# Shaping a minibinder against DsrE

An arginine projects from a helix of sulfur reduction protein DsrE, placing a positive charge beside a nonpolar stretch of isoleucine, valine and alanine. A 70-residue minibinder meets this site with a long loop and its second helix.

Target sequence: MPTNGSLQPVILHASDDGSDVERGLRLGKSIESNQQCSDSVFLVINHTAITAAPSIHREDIPAGVGVYACATALSTHKIAQESLDPAIHVVPSGIVFIAEQQRNQAFYIRL

Starting binder: SFFSSMEDALRYFQEVLRRKGVPGQFGINLDESIIDEEDMRMLKDYIEREFPDEEIREAFREFYEMWRRR

Modelled complex:
């Protein structure tokens, strides 16, 4: 649990397509530029937006932004987890990950 | 279910969480059709594991039943 209000995570949820992912990366960069907090932004990708995950590389991810790909979405779309850039975190379920962070008072933005 | 919509069931679940002191906006993203069945089952398991309070579990169960019938 954060001990400082400036350390609460921000969840950016990309669920529809790659444009949501692109907006998430841009917004995450902006948030990190203004807050200077390490690991304060979580970009969670699930559903049909998962098809953009193979196009994300380490150099595309702003410092302080974590990218989280839903394993169930990857499986549904037949994307091998091993094909993703190692900088991308894979979680068993994007929705459960979001729920966990919301329980820890993360701000939630659906893109 | 005694709710007329999935949105109403979700709203009730969130109200129960608020009354029980569960922080944050927990559950606000659950009323969308973007969740597949395996994710919803994992979420149900998570709720039952992390919240022993039966009122919370029953409220989520009502939402789950509404979602499943879609």
């Amino acid at each position: 649990m954060p001990t400082n209000g400036s350390l609460q995570p921000v969840i950016l949820h990309a669920s529809d397509d790659g444009s949501d992912v692109e907006r998430g990366l841009r917004l995450g960069k902006s948030i990190e530029s203004n807050q200077q907090c390490s690991d304060s932004v979580f970009l969670v990708i699930n559903h049909t937006a998962i098809t953009a995950a193979p196009s994300i590389h380490r150099e595309d991810i702003p410092a302080g932004v974590g990218v989280y790909a839903c394993a169930t979405a990857l499986s549904t779309h037949k994307i091998a987890q091993e094909s993703l850039d190692p900088a991308i975190h894979v979680v068993p379920s994007g929705i459960v990950f979001i729920a966990e962070q919301q329980r820890n008072q993360a701000f939630y933005i659906r893109l | 279910s005694f709710f007329s919509s999935m949105e109403d069931a979700l709203r009730y679940f969130q109200e129960v969480l608020r009354r029980k002191g569960v922080p944050g906006q927990f559950g606000i993203n659950l009323d969308e059709s973007i969740i597949d069945e395996e994710d919803m089952r994992m979420l149900k398991d998570y709720i039952e594991r992390e919240f022993p309070d039966e009122e919370i579990r029953e409220a989520f169960r009502e939402f789950y039943e509404m979602w499943r019938r879609r």

Every structure and outcome here comes from computer prediction, and none from a laboratory measurement. Each candidate makes changes to the template, meaning the best binder so far, and is compared with it.

## The second helix

Problem: What follows from D36A in the loop and L43V in the second helix?

Solution: Predicted affinity decreases. Binder Ala36 loses the aspartate's faint contact with target Thr72, while Val43 settles against target Ile95, which leucine only grazes. Loop contacts with target Gln102 and Gln105 disappear, perhaps outweighing gains elsewhere.

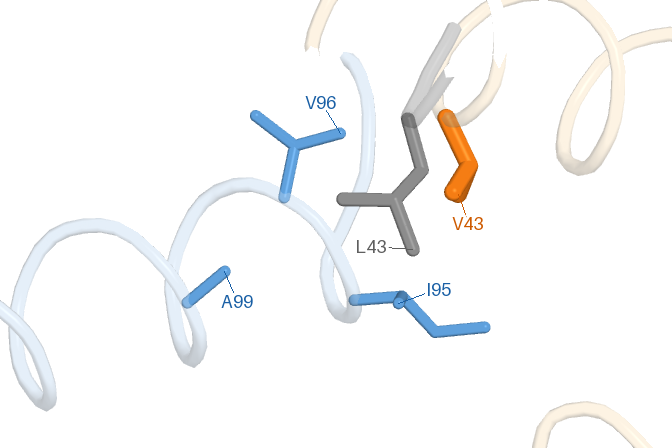
L43V beside target Ile95, Val96 and Ala99, with the old side chain gray, the new one orange and target residues blue. Only one of the repeated predictions is pictured each time, with dashes for its possible hydrogen bonds; the text follows the consensus of the predictions, so the two can differ.

Problem: How does the binder fare with Q25N in the loop and D39E in the helix?

Solution: It is predicted to bind more tightly and becomes the template. Binder Asp39 hydrogen-bonds to target Thr72 and Ser93. Glutamate, one carbon longer, bonds to target Asn46, Ser93 and the backbone of Gly94 and Ile95, at a helix start where exposed amides typically welcome negative charge. Binder Asn25 adds a bond to the backbone of target Ala106, so either change may contribute.

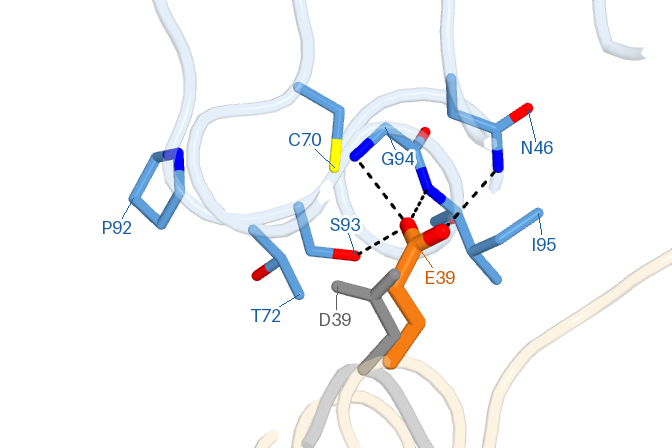
D39E among target Asn46, Thr72, Ser93, Gly94 and Ile95.

## The long loop and the helix face

Problem: What do the loop changes F26K and I28V do?

Solution: The candidate falls far behind in the prediction, with no reliable placement on the target. Binder Phe26 lies against target Ala99, Gln102 and Arg103, whereas Ile28 only brushes target Gln102. Lysine may be unsuitable because it trades a nonpolar ring for positive charge near an arginine.

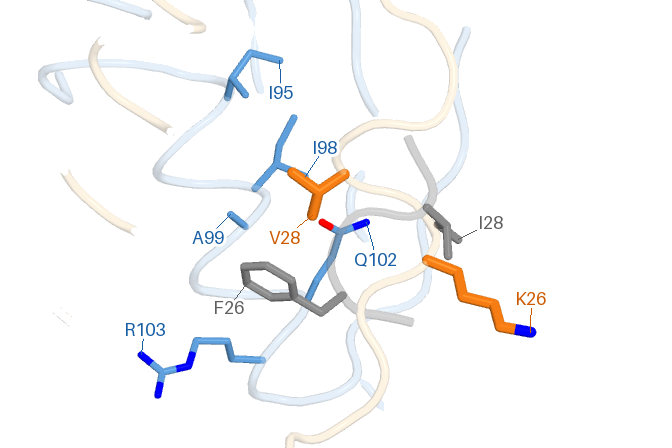
F26K and I28V laid onto the template's pose, near target Ala99, Gln102 and Arg103.

Problem: What happens when F26I and Y46L replace two aromatic rings?

Solution: Predicted affinity drops sharply, and the binder's position becomes uncertain. In the template, binder Tyr46 extends from the helix over target Val96, Glu100 and Arg103, hydrogen-bonding to the last. Shrinking it along with Phe26 plausibly leaves too much of the target helix uncovered.

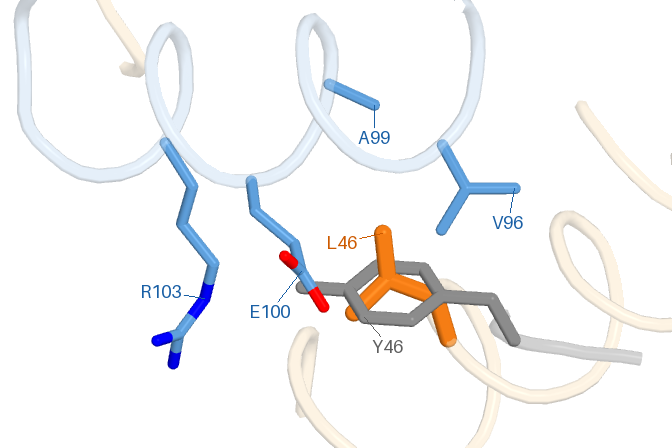
Y46L opposite target Val96, Ala99, Glu100 and Arg103.

Problem: How does the helix respond to E38D and M42K?

Solution: This candidate underperforms in silico. The shorter binder Asp38 keeps little of the glutamate's contact with target Thr72. Binder Lys42 hydrogen-bonds to that threonine but gives up methionine's packing against target Pro92, suggesting that the new bond does not repay the lost contact.

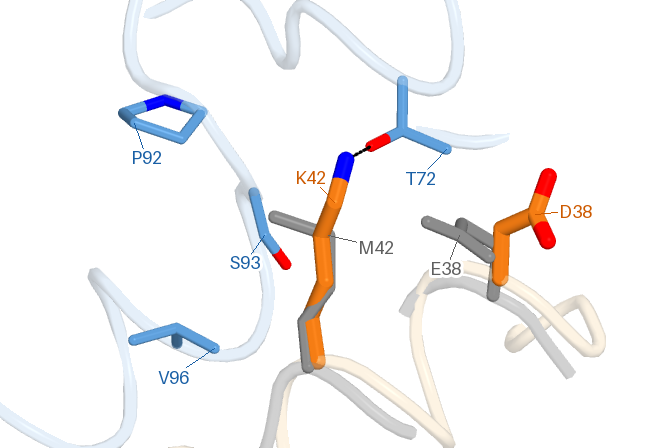
E38D and M42K near target Thr72, Pro92 and Ser93.

Problem: What if G27R and N29D put two charges in the loop?

Solution: The binder is predicted to bind more weakly. Its Arg27 retains the backbone bond to target Gln102, and its Asp29 stays against target Tyr108 while adding a salt bridge to Arg110. Binder Pro23 loses contact with target Gln105, possibly because replacing a flexible glycine constrains the loop.

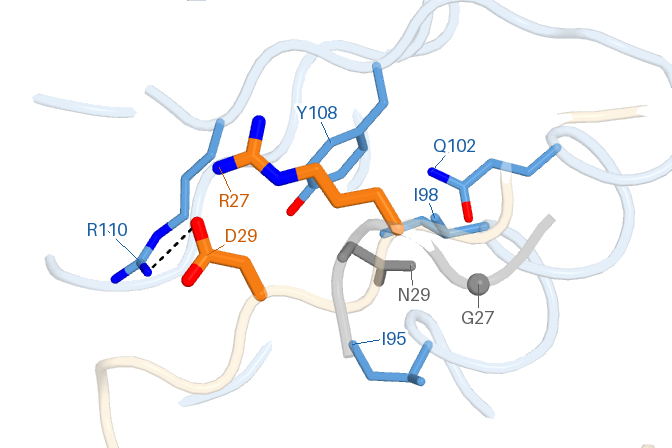
G27R and N29D with target Gln102, Tyr108 and Arg110.

Problem: What does F26M do alone?

Solution: It comes out ahead in the prediction, and Met26 enters the template. Of the phenylalanine's target partners, Ala99, Gln102 and Arg103, methionine keeps only Ala99, and binder Asn25 loses a backbone bond. A flexible side chain may fit more comfortably, but the contacts do not explain the gain.

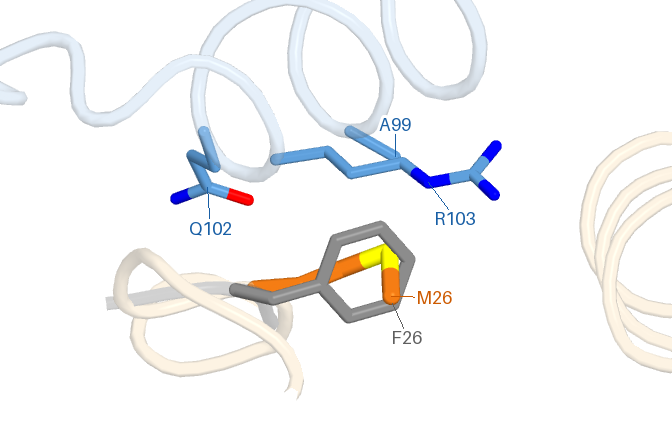
F26M beside target Ala99, Gln102 and Arg103.

## Around target Ser93 and Arg103

Problem: How do E39K in the helix and F51H just beyond it fare?

Solution: The pair is far inferior by the score and yields no trustworthy complex. Binder Lys39 brings positive charge to a pocket where glutamate accepts hydrogen bonds, a likely mismatch. The more polar His51 may also disturb the packing that binder Phe51 provides against target Arg103.

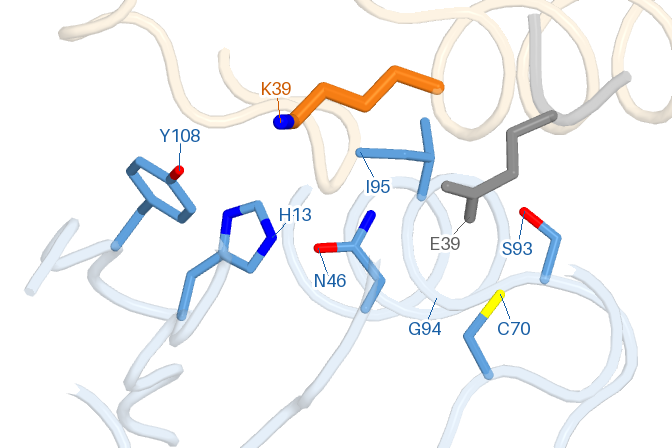
E39K laid onto the template's pose, among target Asn46, Ser93, Gly94 and Ile95.

Problem: What comes of E39D and Y46E, both acidic replacements in the helix?

Solution: Predicted affinity decreases greatly, and no dependable arrangement emerges. Binder Asp39 probably cannot reach the backbone of target Gly94 and Ile95. Meanwhile, binder Glu46 removes a ring from target Val96 and would put a like charge near target Glu100.

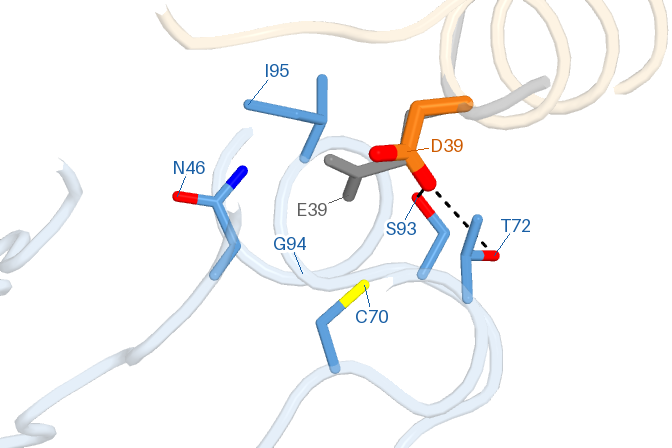
E39D near target Asn46, Ser93, Gly94 and Ile95.

Problem: What about I34L in the loop together with E39A?

Solution: The candidate underperforms badly in silico, leaving its docking unresolved. Binder Ile34 only skims target His47, whereas Glu39 holds a hydrogen-bond network that alanine's methyl group cannot make. E39A is therefore the likelier cause, although it is not tested alone.

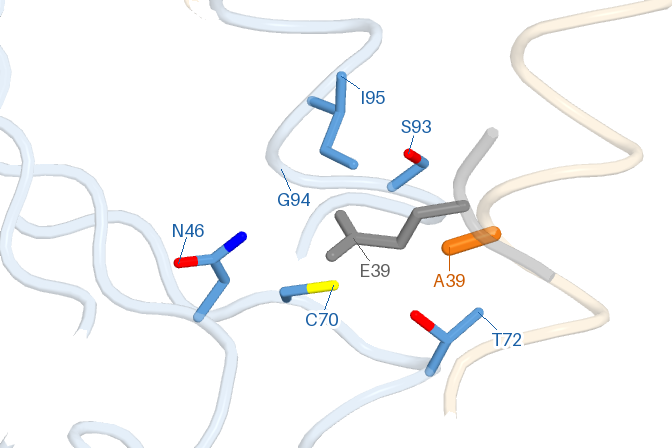
E39A with target Asn46, Cys70, Thr72 and Ser93.

Problem: Where do P23A in the loop and E50K in the helix leave the binder?

Solution: It is predicted to bind much more weakly. Binder Ala23 preserves proline's contact with target Gln105. Binder Lys50, however, replaces a salt bridge to target Arg103 with neighboring positive charges, and binder Tyr46 loses its bond to that arginine. Repulsion is a reasonable explanation.

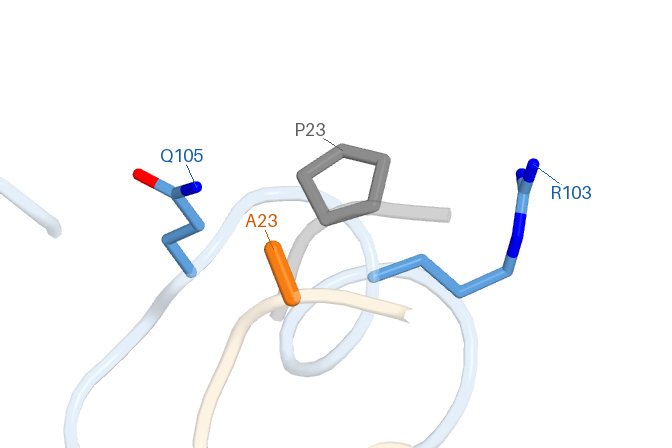
P23A near target Arg103 and Gln105.

Problem: What results from the two glutamine changes G27Q and Y46Q?

Solution: The result is far inferior by the score, with no convincing bound position. Glutamine could hydrogen-bond as binder Tyr46 does, but lacks its broad face for target Val96 and Glu100. Replacing binder Gly27 may also strain the backbone that bonds to target Gln102.

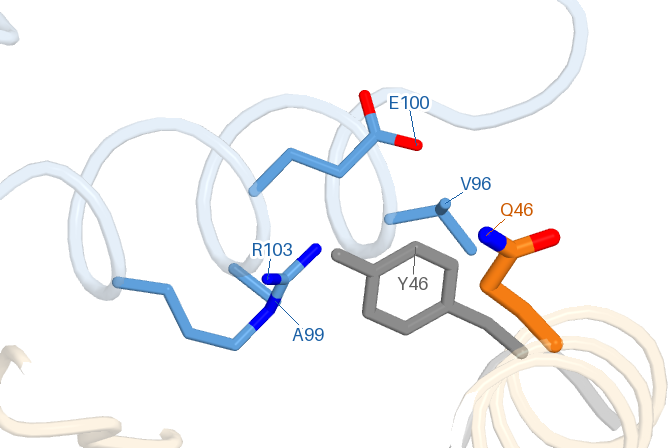
Y46Q facing target Val96, Ala99, Glu100 and Arg103.

Problem: How do M26S in the loop and L43A in the helix affect the binder?

Solution: Predicted affinity falls steeply, and the complex cannot be modelled with confidence. Binder Met26 and Leu43 cover target Ala99 and Ile95, respectively. Serine and alanine are probably too small to bury that nonpolar surface.

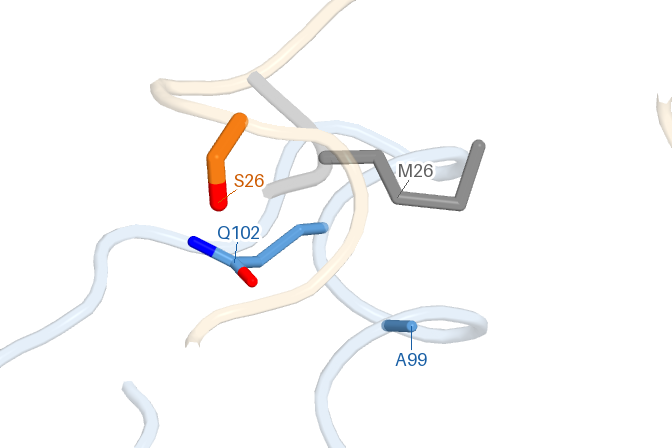
M26S beside target Ala99 and Gln102.

Problem: What is the effect of N25D and F51Y, in separate loops?

Solution: This candidate lands far behind in the prediction. Binder Tyr51 rests against target Arg103 as phenylalanine does, and Asp25 makes a backbone bond to target Gln102, which the template's Asn25 merely grazes. Further polar contacts appear elsewhere, so the contacts leave this decline unexplained.

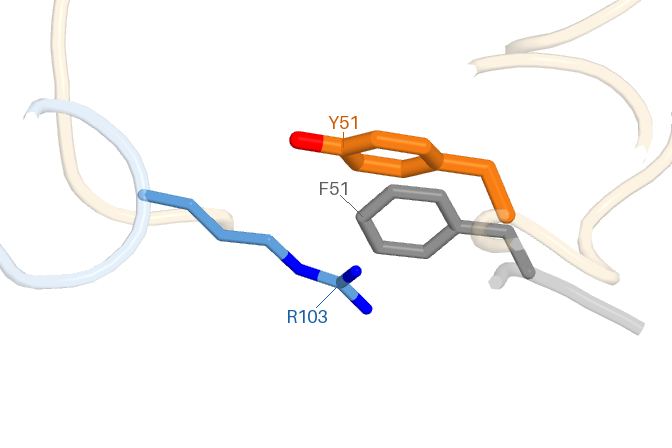
F51Y next to target Arg103.

Problem: What happens when E39D is paired with the loop change G24A?

Solution: Much weaker binding is predicted. Binder Asp39 bonds to target Thr72 and Ser93 but loses the glutamate's links to Asn46, Gly94 and Ile95. This suggests that reach matters as well as charge. Binder position 24 has little target contact either way, though losing its glycine could also cost something.

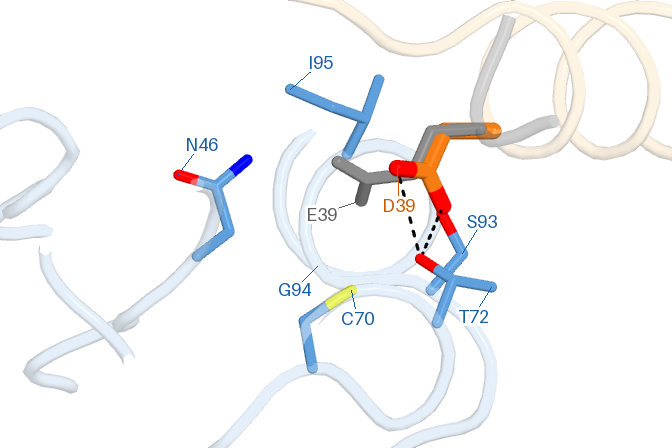
E39D among target Asn46, Thr72, Ser93, Gly94 and Ile95.

## Along the target helix

Problem: What does Y46W do by itself?

Solution: It underperforms in silico. Binder Trp46 keeps tyrosine's packing against target Val96 and Glu100, adds Ala99, and hydrogen-bonds to Glu100 instead of Arg103. Binder Asn29 loses its bond to target Gln102, hinting that the larger ring unsettles the loop in this template.

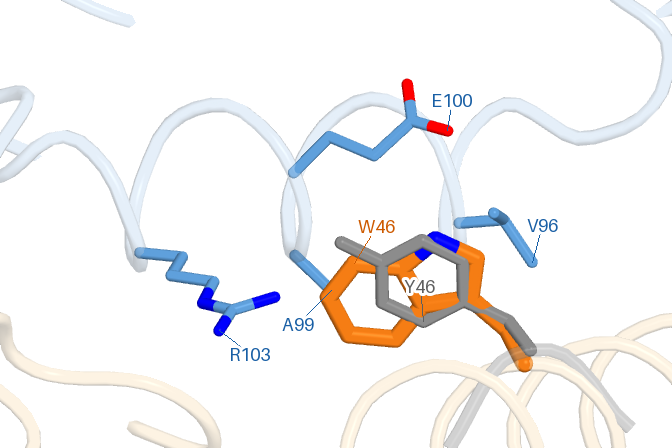
Y46W against target Val96, Ala99, Glu100 and Arg103.

Problem: How do L30N in the loop and M42N in the helix compare with the template?

Solution: They are inferior by the score. Binder Asn30 loses leucine's light touch on target Ile95, and Asn42 exchanges packing against target Pro92 for a bond to Thr72. The loop shifts its bonds to target Gln102 and leaves Tyr108, so lost nonpolar contact may be responsible.

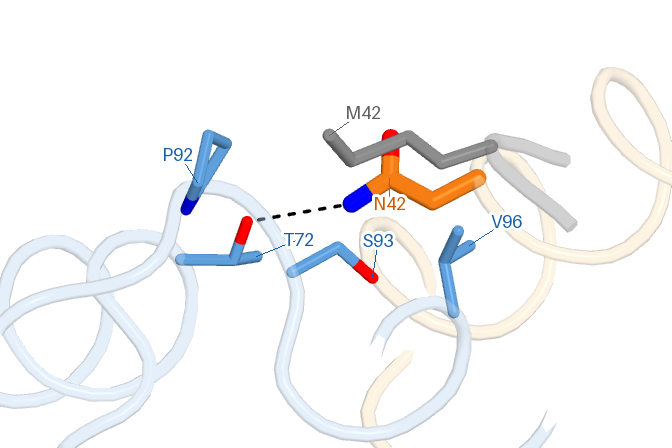
M42N near target Thr72, Pro92 and Ser93.

Problem: What if M26I accompanies Y46W?

Solution: Predicted affinity increases, and both changes join the template. Binder Ile26 packs against target Gln102 and Arg103 instead of Ala99, while Trp46 covers target Val96, Ala99 and Glu100 without tyrosine's bond to Arg103. Since Y46W alone falls behind, isoleucine helps in this setting. It does not rescue the earlier Leu46 candidate, which suggests that the two positions need complementary shapes.

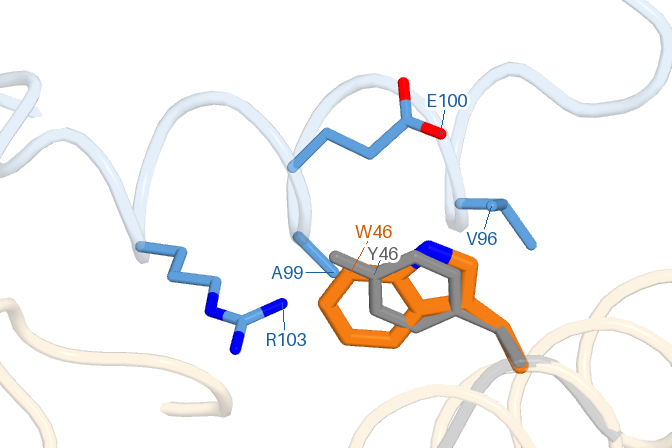
Y46W with target Val96, Ala99, Glu100 and Arg103.

Problem: What does the loop change L30M bring?

Solution: The candidate is predicted to bind far more weakly. Binder Leu30 just reaches target Ile95, while methionine finds no lasting contact. Binder Asn29 loses its bond to target Gln102, and Glu39 its packing against target Asn46, though other contacts form. Leucine may support the loop's shape, but the contacts hardly explain so large a drop.

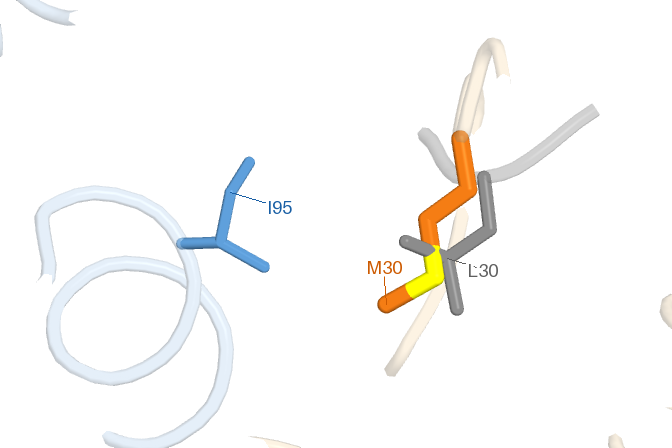
L30M near target Ile95.

## The whole interface

The best design overall carries Q25N, F26I, D39E and Y46W. It far outperforms the starting binder in silico, and its interface is predicted with confidence.

Final binder: SFFSSMEDALRYFQEVLRRKGVPGNIGINLDESIIDEEEMRMLKDWIEREFPDEEIREAFREFYEMWRRR

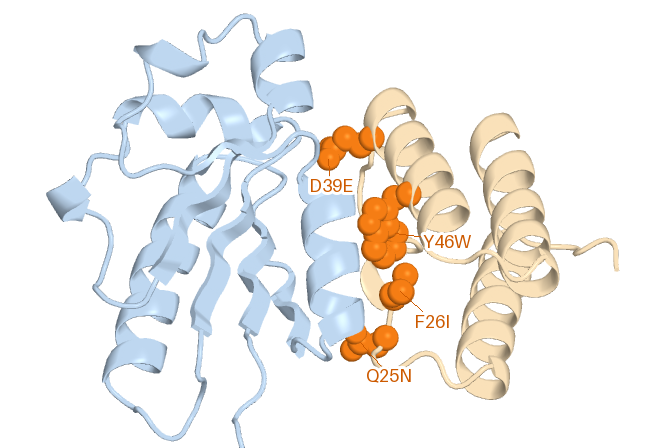
The final complex, with the target pale blue, the binder pale orange and side chains that differ from the start as orange spheres.

The predictions favor a glutamate at binder position 39, long enough to reach target Asn46 and the backbone of Gly94 and Ile95. They also favor a large aromatic at binder position 46 matched with a nonpolar residue at 26, the best pair tried being tryptophan and isoleucine. Around these, binder Met42 and Leu43 cover target Pro92 and Ile95, binder Glu50 and Phe51 offer charge and packing to target Arg103, and the loop hydrogen-bonds to target Gln102.

In the binder, the predictions argue against lysine at 26, 39 or 50, shorter side chains at 39 or 43, polar replacements at 42, and losing the ring at 46 or the loop glycines. These lessons come from paired changes, so each remains an inference. Leu30 is worth keeping too, since even methionine there sharply lowers predicted affinity.